The target was ubiquitin from Vairimorpha.

Target sequence: MNIKIKTLLGKDLDIEIDSGATVLDLKRSIELKEGIAVEQQKLVYNGRLLDNNADLLKNQNLQNRSVVHMVIALRGG

Starting antibody Fv, with heavy and light chains each numbered sequentially: VH: EVQLVESGGGLIQPGGSLRLSCAASGFTFTDHLDSWVRQAPGKGLEWVSVIKPDGKTYYADSVKGRFTISRDNSKNTLYLQMSSLRAEDTAVYYCARVNDSGEYYWGQGTMVTVSS VL: DIQMTQSPFTLSASVGDRVTITCRASQSVGYYLNWYQQKPGKAPKLLIYAAILLQSGVPSRFSGSESGTDFTLTISSLQPEDFATYYCQQMSSGTQTFGQGTKVEIK

Predicted complex (target, then binder):
């Protein structure tokens, strides 16, 4: 499925990912494409953060053409 | 210290022109949205203009064709060129900057008064 | 321009009250929605960004929520320092329009 990632500044990223993937798999795909570390990614979808990396994307109701908002956290000291 | 400092406000007659400046200091120059927001005395916040990281600009309908936002990276300065000023443009003008991490910065404002 | 309809315009409340302020966008803005607090003579202070995320240093009594084009700022237990004017702002599609503001006053 194709997921659209939108940043706070309005940049769009298109991520192709397997329908059986986890939240972690999505975050890793974003890291591979954009170089943004998994631990910096705050993903907002359906009124909440996707903060359990083990969750299946389908169980979060993500489907083809879903839009996920990303906030890039500051690297922790 | 991170700061945004507006300048260039003052008293001007209707139909006049002013250029506002917003000096940024303490920032590493990275991707940001830079905005002008105004507030008339006793009124709410009104968005005026934005310049995006890619250089695209957008304007409120009330200022379109009269105001121009620009940015000079060599001086770390945001500008608002205002022309054909009207009494309803009287306001405190704030500059604001936001990055992808949600860090929001506001200046303290500069007053523009348009009056005969 | 995307219109942001904010309500109420004025709200009287007592310390300890739960306060709810709403904004409706005239079209979809996704999660590009911010909430600000402003006190007289001061620049606005960001409270909530991405509709639901609490800005660093903002007390946990503030929260944001979203349902379609309807957005809500909630103060779970109002404190003396929370008497201020609150604004929503959309940042979708290039424009960055504000709601008209909600003044929270002492009852």
């Amino acid at each position: 499925m194709n997921i659209k990632i939108k940043t706070l500044l309005g940049k769009d990223l298109d991520i192709e990912i397997d329908s059986g993937a986890t939240v972690l798999d999505l975050k890793r795909s974003i890291e591979l494409k954009e170089g943004i570390a998994v631990e910096q990614q705050k993903l907002v979808y359906n009124g909440r953060l996707l903060d359990n990396n083990a969750d299946l994307l389908k169980n979060q109701n993500l489907q083809n053409r879903s839009v996920v908002h990303m906030v890039i956290a500051l690297r922790g000291g | 210290e991170v700061q945004l400092v507006e300048s260039g406000g003052g008293l001007i007659q209707p139909g006049g022109s002013l250029r506002l400046s917003c000096a940024a200091s303490g920032f590493t120059f990275t991707d940001h949205l830079d905005s002008w927001v105004r507030q008339a005395p006793g009124k709410g916040l009104e968005w005026v203009s934005v310049i995006k990281p890619d250089g695209k600009t957008y304007y409120a309908d009330s200022v379109k064709g009269r105001f121009t936002i620009s940015r000079d990276n060599s001086k770390n300065t945001l500008y608002l060129q205002m022309s054909s000023l009207r009494a309803e443009d009287t306001a405190v003008y704030y500059c604001a900057r936001v990055n992808d991490s949600g860090e929001y910065y506001w200046g303290q404002g500069t007053m523009v008064t348009v009056s005969s | 321009d995307i219109q942001m309809t904010q309500s109420p315009f004025t709200l009287s409340a007592s310390v300890g009250d739960r306060v709810t302020i709403t904004c409706r966008a005239s079209q979809s803005v996704g999660y590009y929605l911010n909430w600000y607090q402003q006190k007289p003579g001061k620049a606005p202070k960001l409270l909530i960004y991405a509709a639901i995320l609490l800005q660093s240093g903002v007390p946990s009594r503030f929260s944001g929520s979203e349902s379609g084009t309807d957005f809500t700022l909630t103060i779970s237990s109002l404190q003396p320092e929370d008497f201020a004017t609150y604004y929503c702002q959309q940042m979708s599609s290039g424009t960055q329009t504000f709601g008209q503001g909600t003044k929270v006053e002492i009852k």

All structures and effects described here were computed, with each design judged at its predicted interface, and none was measured.

The first round made the substitution G30E in light CDR-L1, which was predicted to be helpful. Gly30 had only grazed the target's His69. Glutamate rested against that ring and formed a salt bridge with target Lys6, although light Tyr49 lost contact with target Leu8. Placing an acidic side chain within reach of the lysine probably explained the gain. This design became the reference, the running best against which new substitutions were compared.

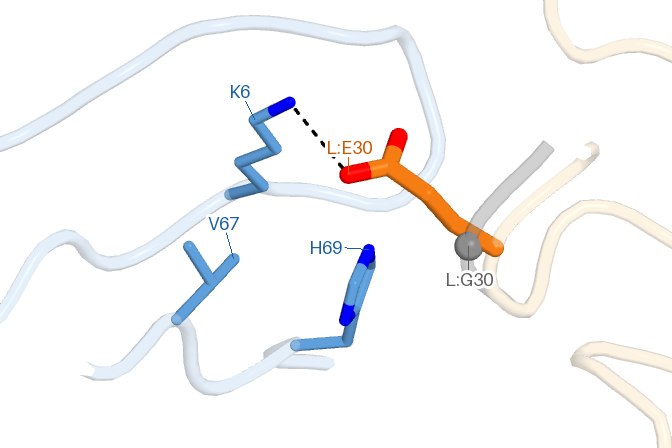
Light G30E beside target Lys6, Val67 and His69, with the old side chain gray, the new one orange and target residues blue. Each close-up shows one of several predicted models, with close polar atoms joined by dashes; the description keeps to bonds found in a majority of the models.

Heavy D100F and S101K, both in CDR-H3, were together predicted to diminish binding severely. Asp100 had hydrogen-bonded to target Thr7 and the backbone of Leu8 and Leu9, while its own backbone bonded to that of Ile72. Ser101 had also bonded to the Ile72 backbone and lain against target Leu74. The variant could not be placed reliably on the target, so its contacts were unknown. Two bulky side chains plausibly disrupted a closely fitted polar site, and the reference stayed.

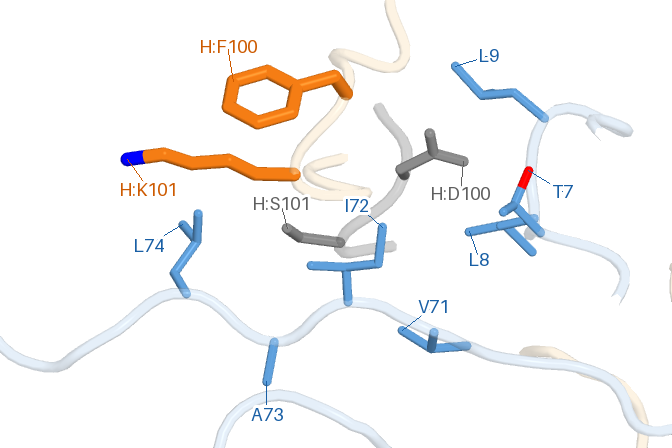
Heavy D100F and S101K, laid onto the earlier design's pose, near target Thr7, Leu8, Leu9, Ile72 and Leu74.

The next round combined heavy D31M in CDR-H1 with light Y32Q in CDR-L1. The pair was predicted to be harmful and was dropped. Heavy position 31 only skimmed target Leu9 with either residue. Light Tyr32, however, had covered target Leu8 and His69 and hydrogen-bonded to the Thr7 backbone, and glutamine kept only the His69 contact. Neighboring light Tyr31 also shifted, leaving target Val44 and meeting Asn46. Loss of the aromatic ring and its hydroxyl seemed the likelier cause, though neither substitution was tested alone.

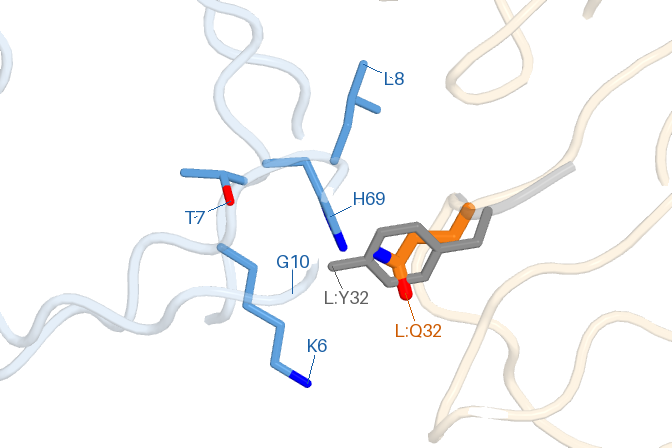
Light Y32Q with target Lys6, Thr7, Leu8 and His69.

A boost in binding was predicted for heavy G102A in CDR-H3. Like glycine, alanine made only glancing contact with target Leu8 and Val71, so local contacts did not explain the result. Elsewhere, heavy Asp31 gained a salt bridge with target Lys11, and light framework Tyr49 gained a hydrogen bond to target Lys42. Alanine restricts the backbone more than glycine and may have settled the loop in a favorable shape. This variant took over as the reference.

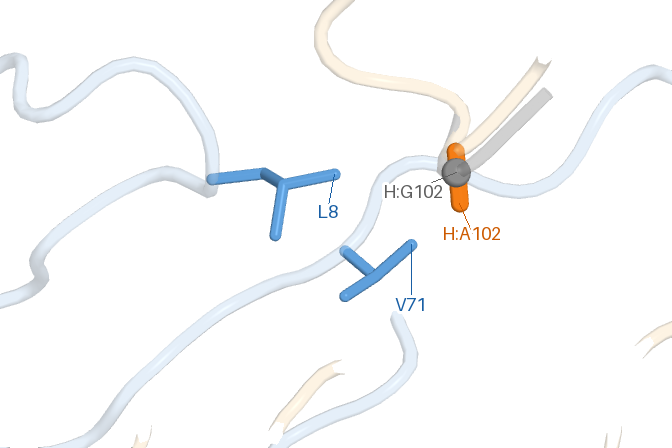
Heavy G102A next to target Leu8 and Val71.

Heavy N99M, in the same loop, was predicted to diminish binding and was not kept. Both side chains were marginal to target Leu8 and Leu9, but their neighbors changed. Heavy Asp100 lost its hydrogen bonds to the Leu8 and Ile72 backbones, and Ser101 lost its bond to Ile72. A new contact between heavy Val98 and Leu9 did not compensate. Asn99 therefore appeared to support the loop geometry that those bonds required.

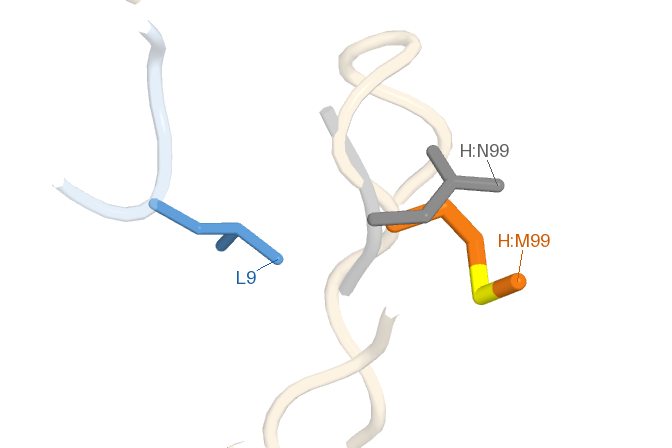
Heavy N99M near target Leu9.

In CDR-H2, heavy K52R was predicted to be harmless, with no clear benefit. Lysine had made no consistent contact, whereas arginine, with its longer reach and broad hydrogen-bonding group, bonded to the backbone of target Leu9. Light Glu30 settled against target Lys6, but the salt bridge from heavy Asp31 to target Lys11 disappeared. Gains and losses may have canceled, and the reference was unchanged.

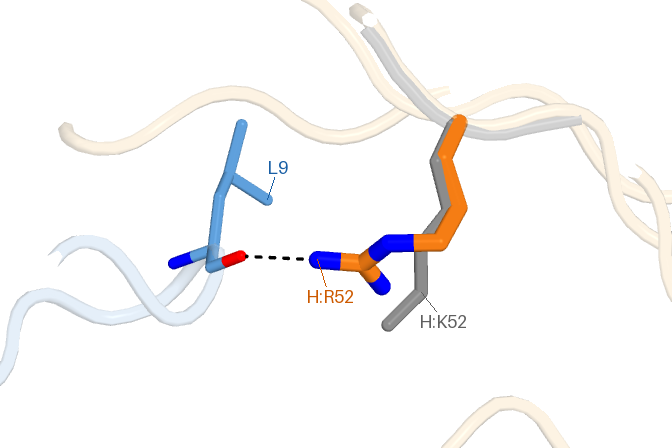
Heavy K52R beside target Leu9.

Pairing heavy D31E with heavy V98L in CDR-H3 left predicted binding about where it was. The larger leucine made fuller contact with target Leu8 and Leu9, which valine had merely brushed. Glu31 retained the negative charge but did not reproduce the salt bridge to target Lys11. Added hydrophobic contact possibly offset the lost charge pair, and neither substitution was carried forward.

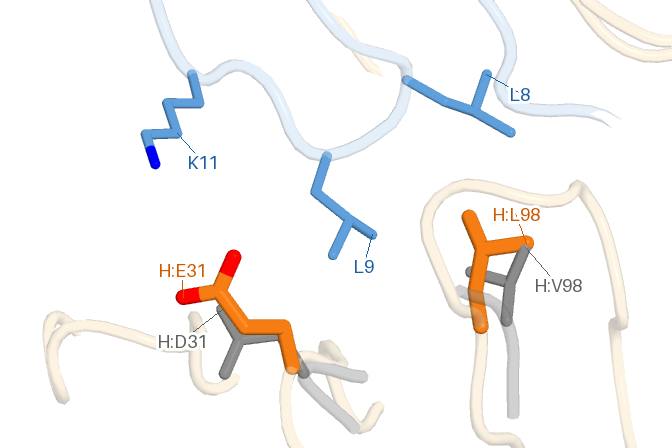
Heavy V98L and D31E with target Leu8, Leu9 and Lys11.

Heavy D100N with S101N was predicted to be very harmful, and the reference stood. Asn100 still touched target Leu9 and kept the backbone-to-backbone bond with Ile72, but the hydrogen bonds to Thr7 and the Leu8 and Leu9 backbone were gone. Asn101 leaned on Ile72, having lost serine's hydrogen bond there and its contact with Leu74. Asparagine is nearly the size of aspartate but replaces a charged acceptor oxygen with a donor group. This suggested that the site needed the carboxylate itself, although the change at 101 could have shared the blame.

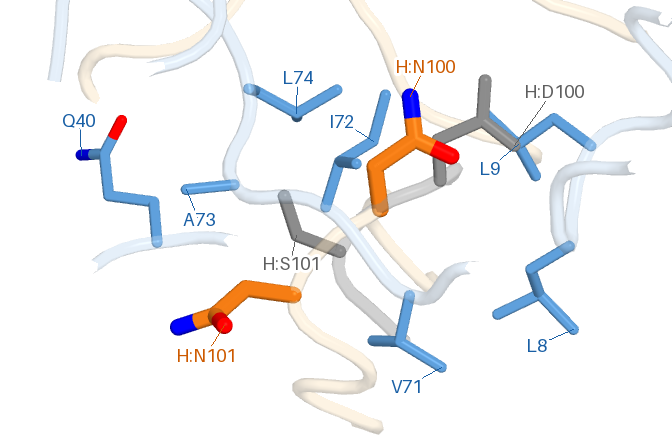
Heavy D100N and S101N among target Leu8, Leu9, Val71, Ile72 and Leu74.

Shortening the light-chain acid with E30D was predicted to diminish binding, so glutamate stayed. Aspartate preserved both the salt bridge with target Lys6 and the contact with His69. Farther away, light Tyr49 lost its hydrogen bond to target Lys42, while heavy Asp100 gained contact with Ile72. The local contacts offered no clear explanation, though reaching Lys6 with a shorter side chain may have shifted the light chain.

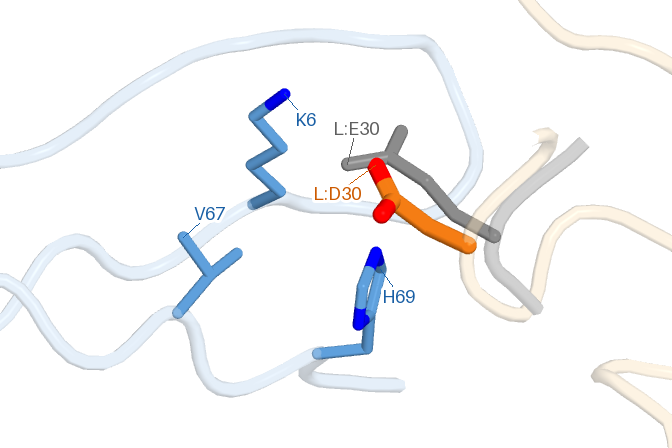
Light E30D with target Lys6, Val67 and His69.

For light I52K in CDR-L2, the prediction was a large loss of binding. Isoleucine had nestled against target Val44, Gly47 and Arg48, and lysine touched only Gly47. Light Tyr31 also lost Val44, and Tyr49 lost its bond to Lys42. Val44 belongs to ubiquitin's hydrophobic face, and a positive charge probably suited neither that surface nor the nearby arginine. Ile52 was retained.

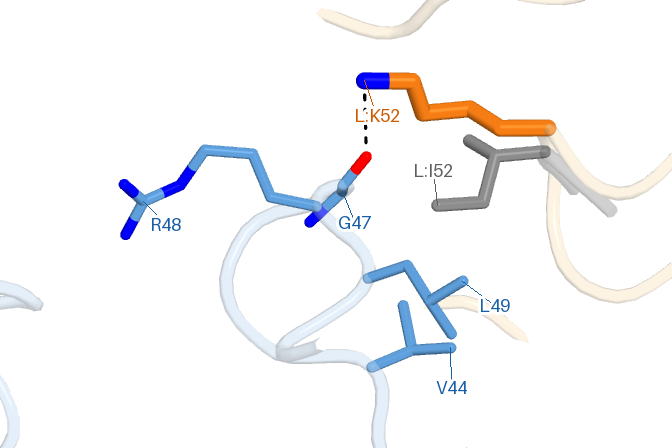
Light I52K facing target Val44, Gly47, Arg48 and Leu49.

The following round joined heavy L33I in CDR-H1 to heavy D100Y, and was predicted to be severely harmful. Leu33 had rested against target Leu9, which Asp100 also engaged, but the variant yielded no trustworthy binding orientation and was discarded. Exchanging the hydrogen-bonding carboxylate for a large ring looked more disruptive than exchanging leucine for its isomer, though the two effects could not be separated.

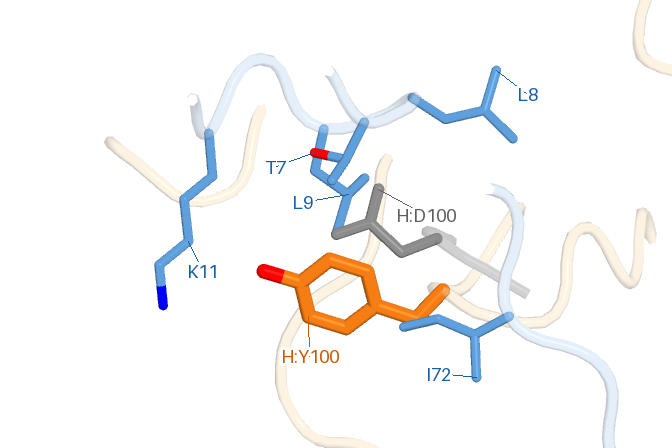
Heavy D100Y near target Thr7, Leu8, Leu9, Lys11 and Ile72.

Light E30L and Y31I together were predicted to diminish binding sharply and were set aside. Both new residues touched target His69, but Leu30 could not form the Lys6 salt bridge. Ile31 gave up tyrosine's contacts with target Val44 and Gly47, including the hydrogen bond to the Gly47 backbone. Light Glu66 picked up a contact with Gly47, evidently too little to compensate. This part of the target seemed to need charge and reach as well as hydrophobic bulk.

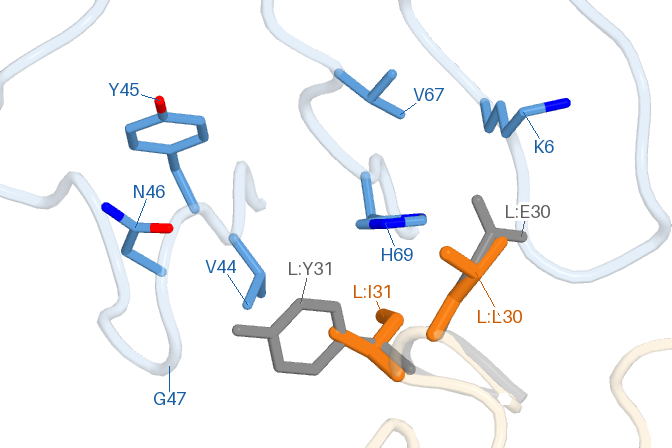
Light Y31I and E30L with target Lys6, Val44, Gly47 and His69.

Heavy L33E was predicted to be harmless but brought no advantage, and leucine stayed. Glutamate still lay against target Leu9, presumably through the carbon portion of its side chain. Heavy Asp31 lost its salt bridge with Lys11, while Asp100 gained contact with Ile72. Position 33 thus appeared tolerant of quite different chemistry.

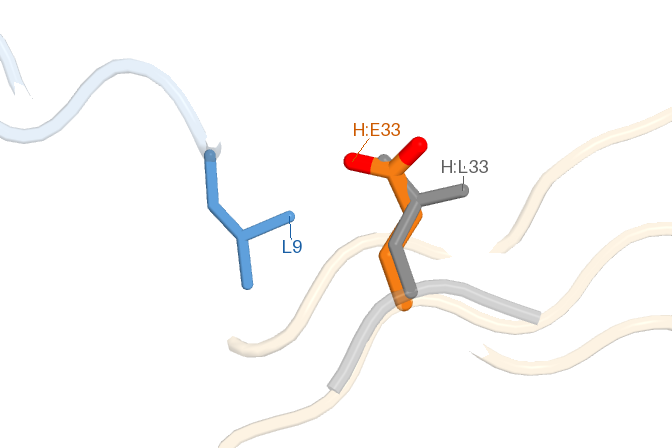
Heavy L33E beside target Leu9.

Combining heavy D100Y with light I52Y was predicted to be highly harmful. The substitutions removed both the aspartate that bonded to target Thr7, Leu8 and Leu9 and the isoleucine that covered Val44. No dependable complex emerged, so the new contacts could not be assessed. The result matched the other variants lacking Asp100 and said little about Tyr52 by itself. The reference again stood.

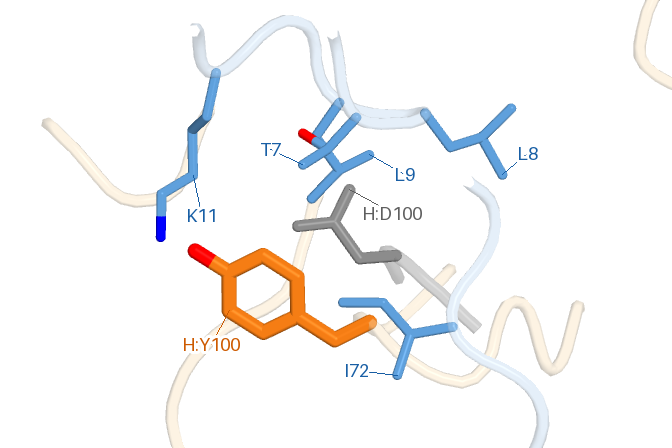
Heavy D100Y, laid onto the earlier design's pose, with target Thr7, Leu8, Leu9, Lys11 and Ile72.

Heavy K52R, this time with heavy V98N, was predicted to boost binding. Arg52 again hydrogen-bonded to the target Leu9 backbone, and now the Asp31 salt bridge with Lys11 survived. Asn98 only brushed Leu9, while heavy Asp100 gained contact with Ile72. Since K52R alone had been neutral on the same reference, the gain appeared to require Asn98, either by itself or in cooperation with arginine. Its sparse contacts suggested an indirect effect, perhaps on loop shape. Both substitutions entered the reference.

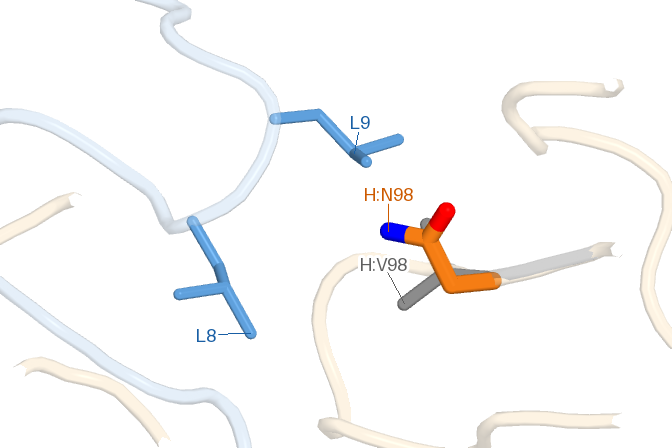
Heavy V98N near target Leu8 and Leu9.

Light S93N in CDR-L3 made no appreciable difference to predicted binding. Neither serine nor asparagine contacted the target consistently, so the exchange had little to act on and was not adopted.

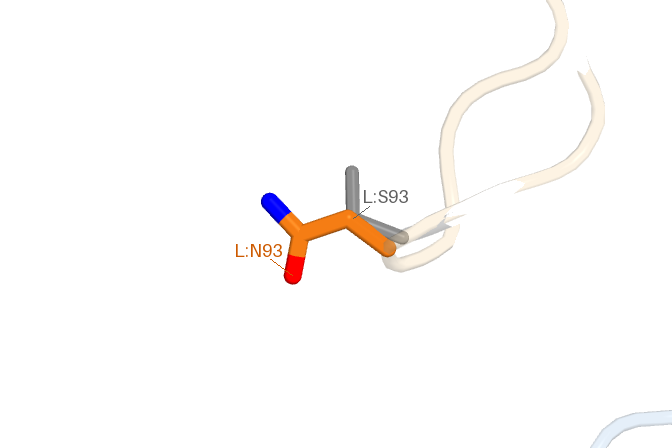
Light S93N, with no target residue close enough to be drawn.

The best design overall carried light G30E and heavy K52R, V98N and G102A. Its interface was modelled with confidence, and it was predicted to bind far better than the starting antibody.

Final sequence: VH: EVQLVESGGGLIQPGGSLRLSCAASGFTFTDHLDSWVRQAPGKGLEWVSVIRPDGKTYYADSVKGRFTISRDNSKNTLYLQMSSLRAEDTAVYYCARNNDSAEYYWGQGTMVTVSS VL: DIQMTQSPFTLSASVGDRVTITCRASQSVEYYLNWYQQKPGKAPKLLIYAAILLQSGVPSRFSGSESGTDFTLTISSLQPEDFATYYCQQMSSGTQTFGQGTKVEIK

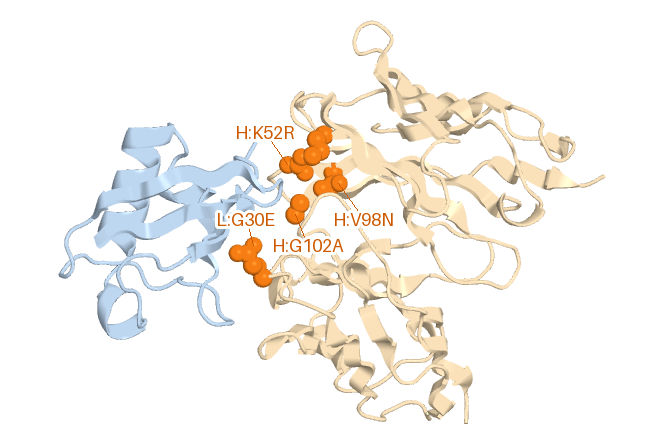
The whole final complex, with the target pale blue, the binder pale orange and side chains that differ from the start as orange spheres.

The predictions favored a binder that met the target's Thr7 to Leu9 loop and Ile72 with precise hydrogen bonds. Heavy Asp100 and a small polar Ser101 supplied them, apparently supported by Asn99 and Ala102, with Arg52 alongside Asn98 as a useful addition. On the light chain, the favored residues were tyrosines at 31 and 32 to cover target His69 and bond to nearby backbone, hydrophobic Ile52 and Leu53 over Val44, and Tyr49 against Val71 and Lys42. Acids suited the flanking lysines, with light Glu30 preferred to aspartate at Lys6 and heavy Asp31 making a more dispensable link to Lys11.

Heavy 33 and light 93 tolerated the substitutions tried alone. The predictions argued against lysine at light 52, methionine at heavy 99 and smaller replacements for the CDR-L1 tyrosines. Above all, they argued against replacing heavy Asp100: every variant without it fared far worse, although each also carried a second substitution.